Researcher: The binder covers a patch of strands and adjoining loops on a glyoxalase-related protein domain-containing protein from Rubellimicrobium.

The target is MIRLTDVGTTMTSHETARSREVLKTEARIWREQCQARGEPVTHGAALEAVARRHGFRDWNAACGLLPERDPAPLASGERVAGTYLGHPFEGVLVAATPLGAGQSRVTVLFDAPVNVTAGSPYAHLRQRVTATLDEDGTSPARTGNGEPHMRLRRA

The starting minibinder is QTYHYPNVSEKLLNTAMRNAREIYSIGQERLARADSPAARRAAREQYRKNAPSIDMLLAIILRQSRDPALRDQARRLRRAVRRTLRRVAA

Folding the sequences together gives this model.
Amino acid sequence: MIRLTDVGTTMTSHETARSREVLKTEARIWREQCQARGEPVTHGAALEAVARRHGFRDWNAACGLLPERDPAPLASGERVAGTYLGHPFEGVLVAATPLGAGQSRVTVLFDAPVNVTAGSPYAHLRQRVTATLDEDGTSPARTGNGEPHMRLRRA
Amino acid sequence: QTYHYPNVSEKLLNTAMRNAREIYSIGQERLARADSPAARRAAREQYRKNAPSIDMLLAIILRQSRDPALRDQARRLRRAVRRTLRRVAA
């Protein structure tokens, strides 16, 4: 899954479990707050408390389900792959602009033109496309058969 | 062997030139901004991965364009692309 929401924007939430690194940071901050209140806790107790706050049974369960770090946001120049109007592509991401609400506007240059019509190899060639994508790298816009206009991932 | 577009208008060839310049500029900016050995390695690898896309667009322009100025721009960019590729391969 490709995360596009962090291009130029950072979301911080102690109730959203994104990675082990984020939870460890939350645990350290919470432990410092406890100490300031005169209620010191161990590092291990802080990790367990943060894991449970995020809905995990314990810290070991969180480690089994979360990556060590958040995925890096996509950047200009990165190679990307996916489908556009049902056609596979590989190409280069030339722009990614956050729009808020977890969405980004991206512009992709395909390595080879994609013919988006079934009846003619020359009718509608597309090599540069702009789309809005959610955090999953999927456009909200759909074709008539319900497929997203674009699905995009880091290649 | 390069991918061949069907015969296309000069408008589409100008678009291809703009796209080639944009990919090149992104790569050059990343190379210039790299400030650690790891960042430099990543920028070089990205440039190497993207150079074929630039070269294909320029080859299409040089095969199909009848505009001498556009062909000249494409040749100049191709030299720059290949020069940078030699430097990042070293």
């Amino acid at each position: 899954m490709i995360r596009l929401t962090d291009v130029g924007t950072t979301m911080t939430s102690h109730e959203t479990a994104r990675s082990r690194e984020v939870l460890k940071t939350e645990a350290r901050i919470w432990r410092e707050q406890c100490q300031a209140r005169g209620e010191p806790v161990t590092h291990g107790a802080a990790l367990e408390a943060v894991a449970r706050r995020h809905g995990f049974r314990d810290w070991n369960a969180a480690c089994g389900l979360l990556p060590e770090r958040d995925p890096a946001p996509l950047a200009s120049g990165e190679r990307v792959a996916g489908t556009y109007l049902g056609h596979p592509f590989e190409g280069v991401l030339v722009a990614a602009t956050p729009l808020g609400a977890g969405q980004s506007r991206v512009t992709v240059l395909f390595d080879a033109p994609v013919n988006v019509t079934a009846g003619s190899p020359y009718a509608h060639l597309r090599q540069r496309v702009t789309a809005t994508l959610d955090e999953d790298g999927t456009s909200p816009a759909r074709t008539g058969n319900g497929e997203p206009h674009m699905r995009l991932r880091r290649a | 062997q390069t991918y061949h577009y069907p015969n296309v208008s000069e408008k589409l060839l100008n678009t291809a030139m703009r796209n080639a310049r944009e990919i090149y500029s992104i790569g050059q900016e990343r190379l210039a901004r790299a400030d650690s050995p790891a960042a430099r390695r990543a920028a070089r690898e990205q440039y190497r991965k993207n150079a074929p896309s630039i070269d294909m667009l320029l080859a299409i322009i040089l095969r199909q364009s009848r505009d001498p100025a556009l062909r000249d721009q494409a040749r100049r960019l191709r030299r720059a692309v290949r020069r940078t590729l030699r430097r990042v391969a070293a």

Modeller: Two binder helices and the N-terminal loop meet that patch. Every structure and binding effect here is computed, not measured.

Researcher: In the binder's second helix, Asn50 hydrogen-bonds to the target's Gly77 backbone and rests against Val92. Is glutamine in place of Asn50 good or bad for binding?

Modeller: Bad, in the prediction, and no reliable pose emerges. The extra methylene may push the amide past its backbone partner.

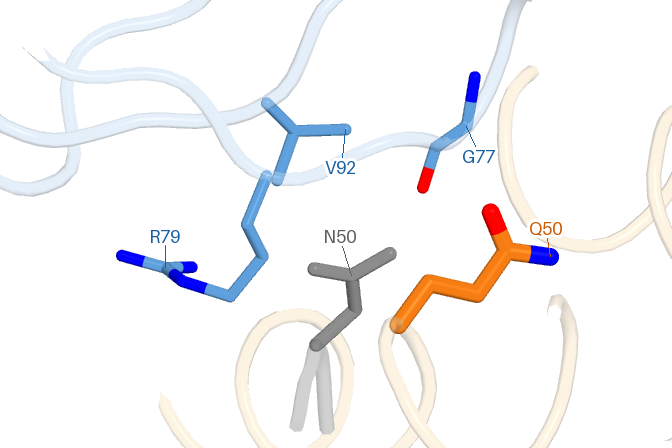
Glutamine in place of Asn50 near Gly77, Arg79 and Val92, with the old side chain gray, the new orange and target residues blue. In every panel, a dashed line is a polar contact in that particular model; a bond that most other predictions lack is treated as absent in the text.

Researcher: The binder's loop residue Pro6 touches the target's Tyr122. Should I expect alanine in place of Pro6 to change binding?

Modeller: Expect it to stay about the same. Alanine makes no lasting contact, so that touch probably contributes little.

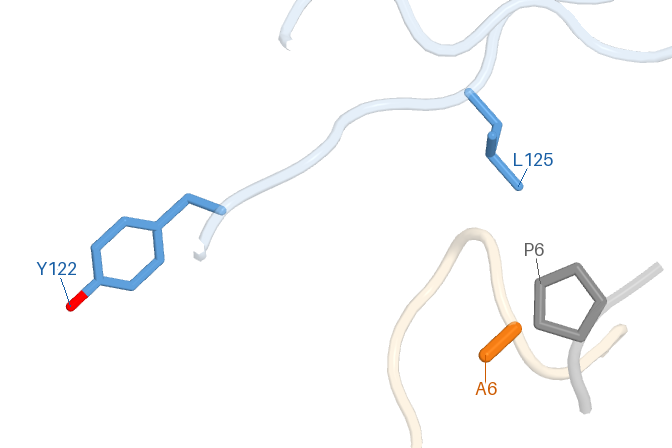
Alanine in place of Pro6, with the target's Tyr122 and Leu125.

Researcher: Tyr3, in the same loop, has no steady target contact. With aspartate in place of Tyr3, does the binder attach better?

Modeller: No, it is predicted to attach about as before. Aspartate finds no partner either.

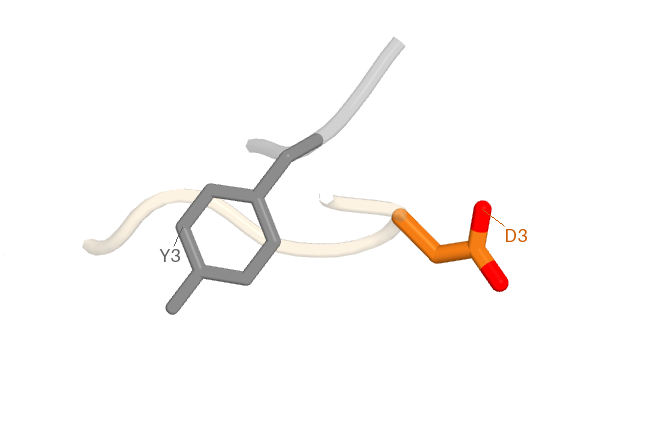
Aspartate in place of Tyr3, with the old binder laid onto the new pose.

Researcher: Ser53, in the binder's second helix, hydrogen-bonds to the target's Asp111. Does tyrosine in place of Ser53 improve complementarity?

Modeller: No, predicted binding worsens and the placement becomes uncertain. The ring probably cannot fit where a small hydroxyl does.

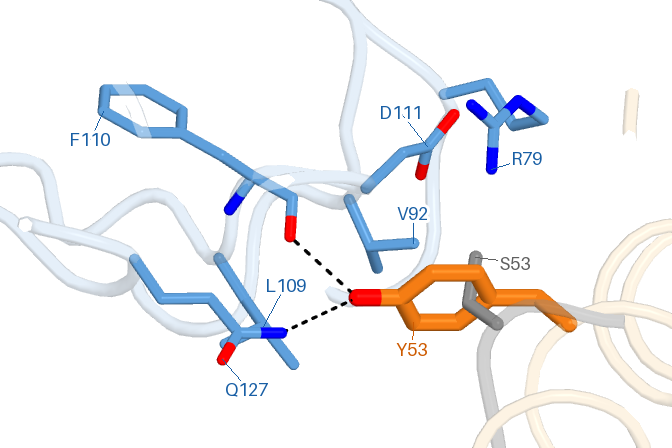
Tyrosine in place of Ser53, with target residues including Arg79, Val92 and Asp111.

Researcher: Glu22, in the binder's first helix, lies against the target's Val94 and forms a salt bridge with Arg128. If methionine in place of Glu22 were the only difference, would binding stay the same?

Modeller: No, computed binding would decrease, with no dependable pose. Methionine offers length but no charge, so losing the salt bridge is the likely cause.

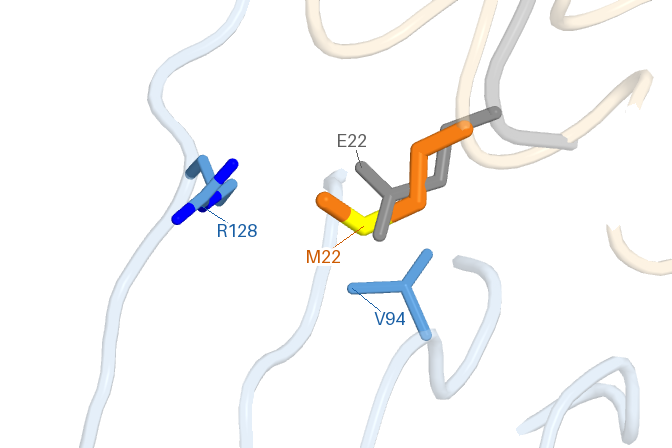
Methionine in place of Glu22, with the target's Val94 and Arg128.

Researcher: The binder's loop residue Val8 makes no regular contact with the target. Is alanine in place of Val8 good or bad?

Modeller: Good, by prediction, and the mutation joins the parent sequence, our best design so far. Alanine makes none either, so contacts don't explain the gain.

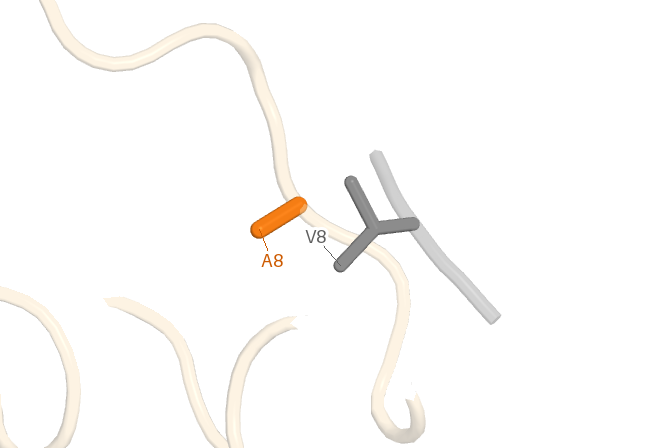
Alanine in place of the binder's Val8.

Researcher: Lys49, in the binder's second helix, lies along the target's Arg79. Should tyrosine in place of Lys49 leave binding intact?

Modeller: It is predicted to make binding far worse, and no pose is trustworthy. Perhaps a flexible chain can settle beside that arginine where a rigid ring cannot.

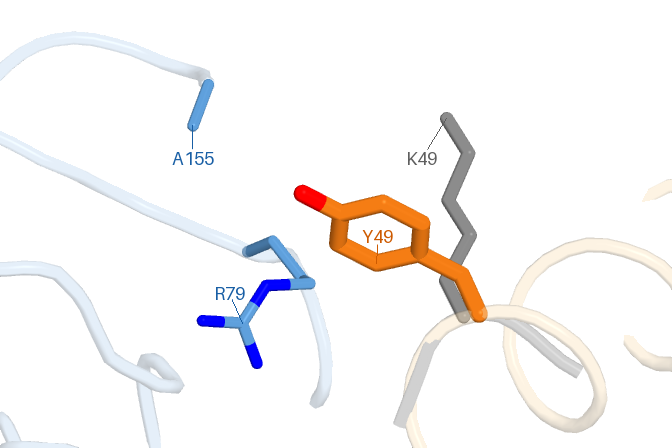
Tyrosine in place of Lys49, laid onto the earlier pose, with the target's Arg79 and Ala155.

Researcher: Ile60, further along that helix, has no steady contact with the target. Does the binder attach better with alanine in place of Ile60?

Modeller: Yes, in the model, and the parent sequence takes this mutation too. Ala60 makes no lasting contact itself, but binder Tyr3 now meets the target's Phe89 and Glu90, and binder Pro6 meets Pro113. Removing bulk may let the binder settle differently.

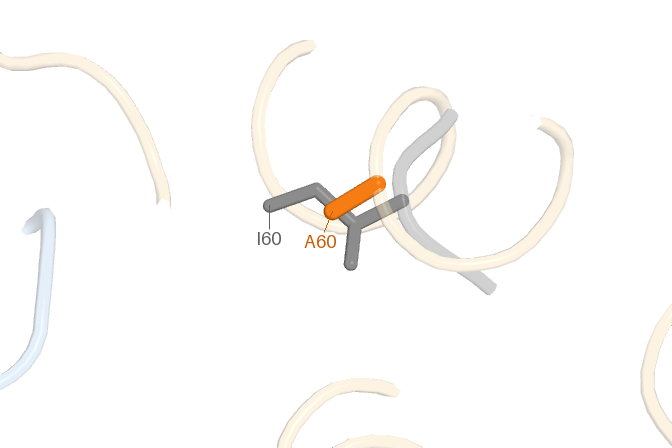
Alanine in place of the binder's Ile60.

Researcher: Does arginine in place of Glu22, the binder's partner for Val94 and Arg128, improve complementarity?

Modeller: No, predicted binding worsens sharply. Arginine touches the target's Val94 and hydrogen-bonds to its backbone, but the salt bridge is gone. As with methionine, the missing negative charge probably matters, and a positive one may repel Arg128.

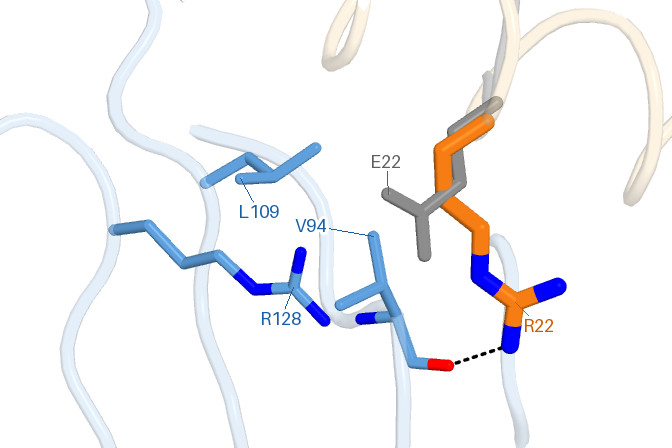
Arginine in place of Glu22, with the target's Val94, Leu109 and Arg128.

Researcher: Leu57, in the binder's second helix, only grazes the target's Asp111 and Gln127. With lysine in place of Leu57, would binding stay the same?

Modeller: No, predicted binding would increase greatly, so the parent sequence gains Lys57. It hydrogen-bonds to the backbone of the target's Phe110 and Asp111, probably because its long chain brings an amino group to carbonyls that leucine cannot satisfy. Binder Leu12 also gains contacts with the target's Leu125 and Gln127, including a backbone hydrogen bond to the latter, while binder Ser53 loses a hydrogen bond to Arg79.

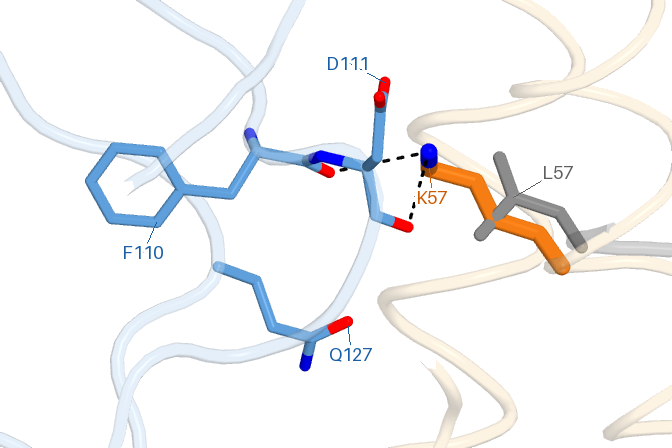
Lysine in place of Leu57, with the target's Phe110, Asp111 and Gln127.

Researcher: Binder Ser53 still bonds to the target's Asp111. Is asparagine in place of Ser53 good or bad?

Modeller: Very bad, the prediction says. Asparagine keeps a hydrogen bond to Asp111 and presses against it, but binder Met56 loses the target's Ala112. Together with tyrosine, this suggests there is room only for a small side chain.

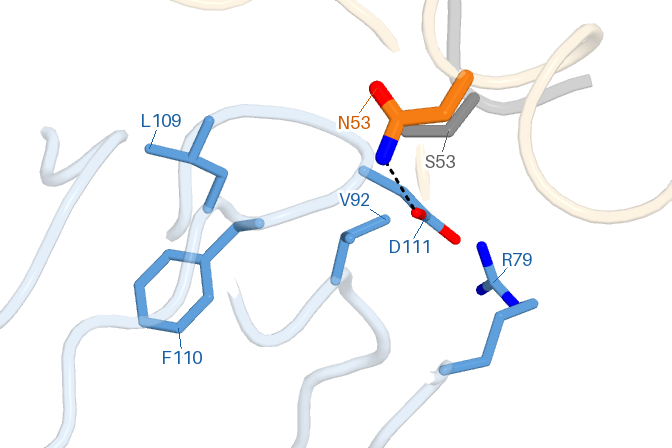
Asparagine in place of Ser53, with target residues including Leu109, Phe110 and Asp111.

Researcher: Should I expect arginine in place of Asn50, which meets the target's Gly77 and Val92, to change binding?

Modeller: Yes, expect it to be much worse. The binder adopts a different pose, with Arg50 forming a salt bridge to the target's Glu90. Like glutamine, arginine seems too long for the original site.

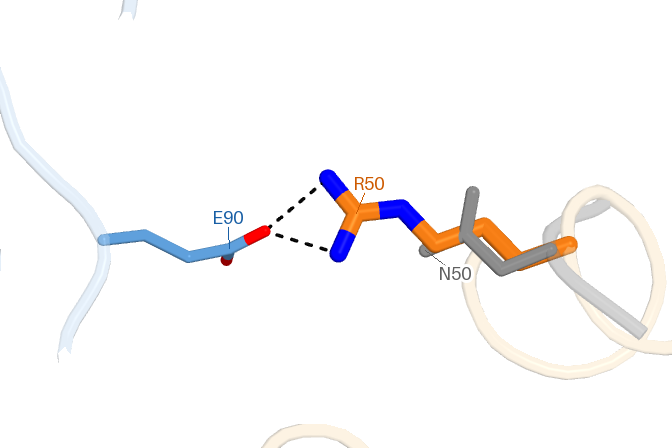
Arginine in place of Asn50 near the target's Glu90, with the old binder laid onto the new pose.

Researcher: The binder's terminal Gln1 just brushes the target's Glu90. Does it attach better with lysine in place of Gln1?

Modeller: No, predicted attachment is about as before. Lysine forms no steady pair with Glu90, perhaps because the chain end is mobile.

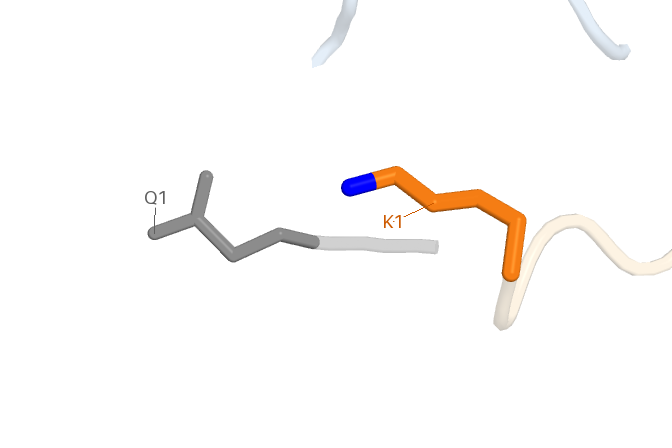
Lysine in place of Gln1, with the old binder laid onto the new pose.

Researcher: Binder Glu22 now touches the target's Leu109 as well as Val94 and Arg128. Does aspartate in place of Glu22 improve complementarity?

Modeller: No, modelled binding worsens. Aspartate only skims Leu109 and loses the salt bridge, while binder Arg18 ends up near the like-charged Arg128. The position apparently needs reach as well as negative charge.

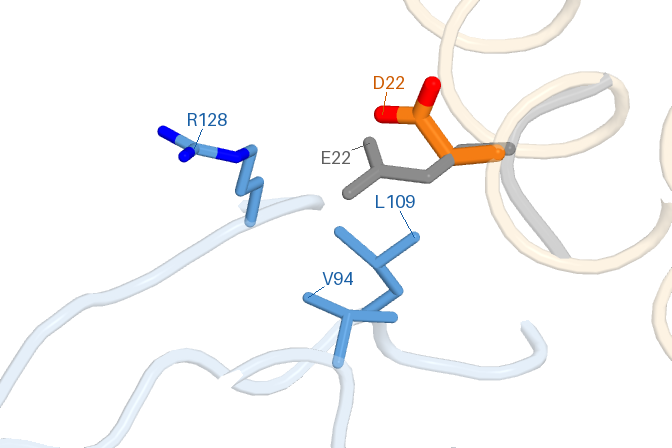
Aspartate in place of Glu22, with the target's Val94, Leu109 and Arg128.

Researcher: Binder Tyr3 now rests on the target's Pro88, Phe89 and Glu90, and hydrogen-bonds to the Phe89 backbone. With asparagine in place of Tyr3, would binding stay the same?

Modeller: Yes, roughly, in the prediction. Those contacts vanish, as does binder Pro6's with Pro113, but binder Tyr5 gains a hydrogen bond to the target's Asp111 backbone. That may compensate, though the aspartate result also suggests the ring is dispensable.

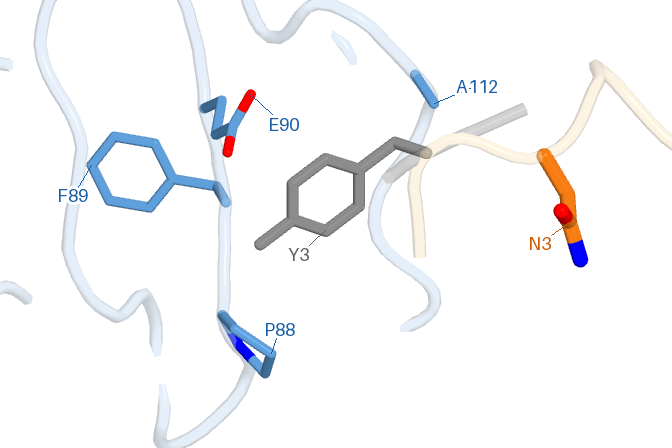
Asparagine in place of Tyr3, with the target's Pro88, Phe89, Glu90 and Ala112.

Researcher: Gln46, in the binder's second helix, sits against the target's Gly77. Is glutamate in place of Gln46 good or bad?

Modeller: It is predicted to be very bad, with no convincing pose. The shape hardly changes, so charge is the likely problem, perhaps near backbone carbonyls or the target's Glu78.

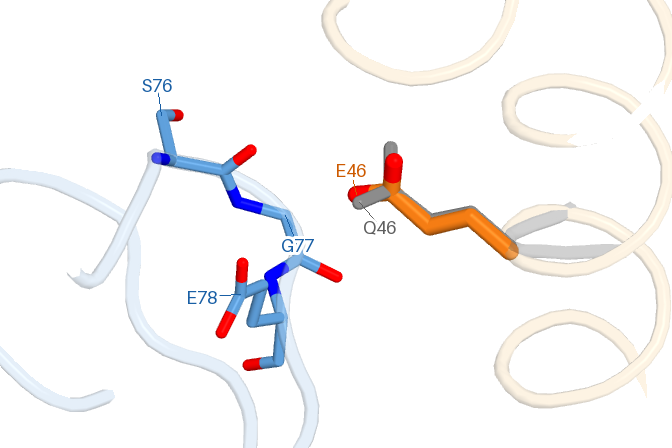
Glutamate in place of Gln46, laid onto the earlier pose, with the target's Ser76, Gly77 and Glu78.

Researcher: Asn19, in the binder's first helix, touches the target's Leu109. Should glutamine in place of Asn19 leave binding intact?

Modeller: Expect a large change for the worse. The pose differs, and Gln19 holds no steady contact. One more methylene may be too much for a close fit.

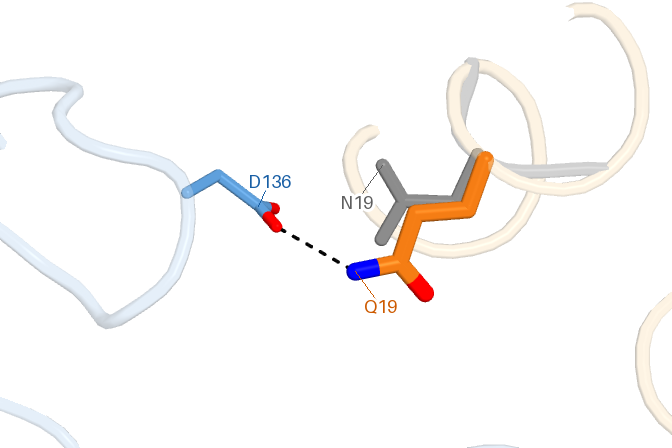
Glutamine in place of Asn19 near the target's Asp136, with the old binder laid onto the new pose.

Researcher: Which design is best overall?

Modeller: The one with alanine in place of Val8 and Ile60, and lysine in place of Leu57. It is predicted to bind far better than the start, with a confidently modelled interface.

Its sequence is QTYHYPNASEKLLNTAMRNAREIYSIGQERLARADSPAARRAAREQYRKNAPSIDMKLAAILRQSRDPALRDQARRLRRAVRRTLRRVAA

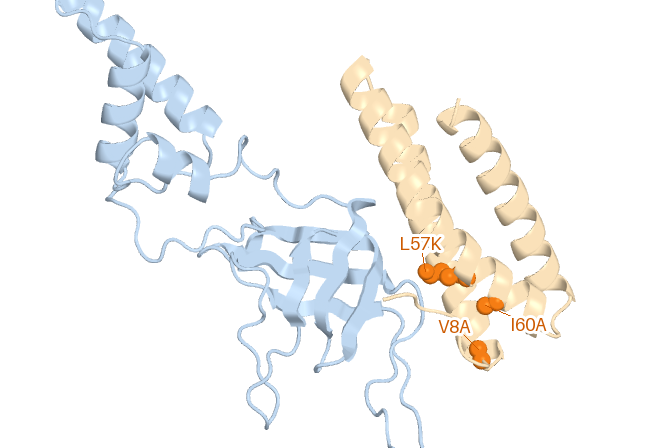
The final complex, with the target pale blue, the binder pale orange and the mutated side chains as orange spheres.

Researcher: What does this target want from a binder?

Modeller: The predictions favor a long acidic side chain at binder position 22 for the target's Arg128, and lysine at 57 for the Phe110 and Asp111 backbone. They favor compact polar residues at 19, 50 and 53, facing Leu109, Gly77 and Asp111 respectively, a neutral amide at 46 and flexible lysine at 49. Binder Ile23 and Ile26 cover the target's Val92, Val94 and Leu109, while binder Tyr5 and Leu12 meet Pro113 and Gln127, though none of those four is varied here.

Alanine is favored at 8 and 60, and positions 1, 3 and 6 tolerate the mutations tried. The predictions argue against enlarging 19, 50 or 53, putting an acid at 46 or a ring at 49, and shortening Glu22 or giving up its negative charge.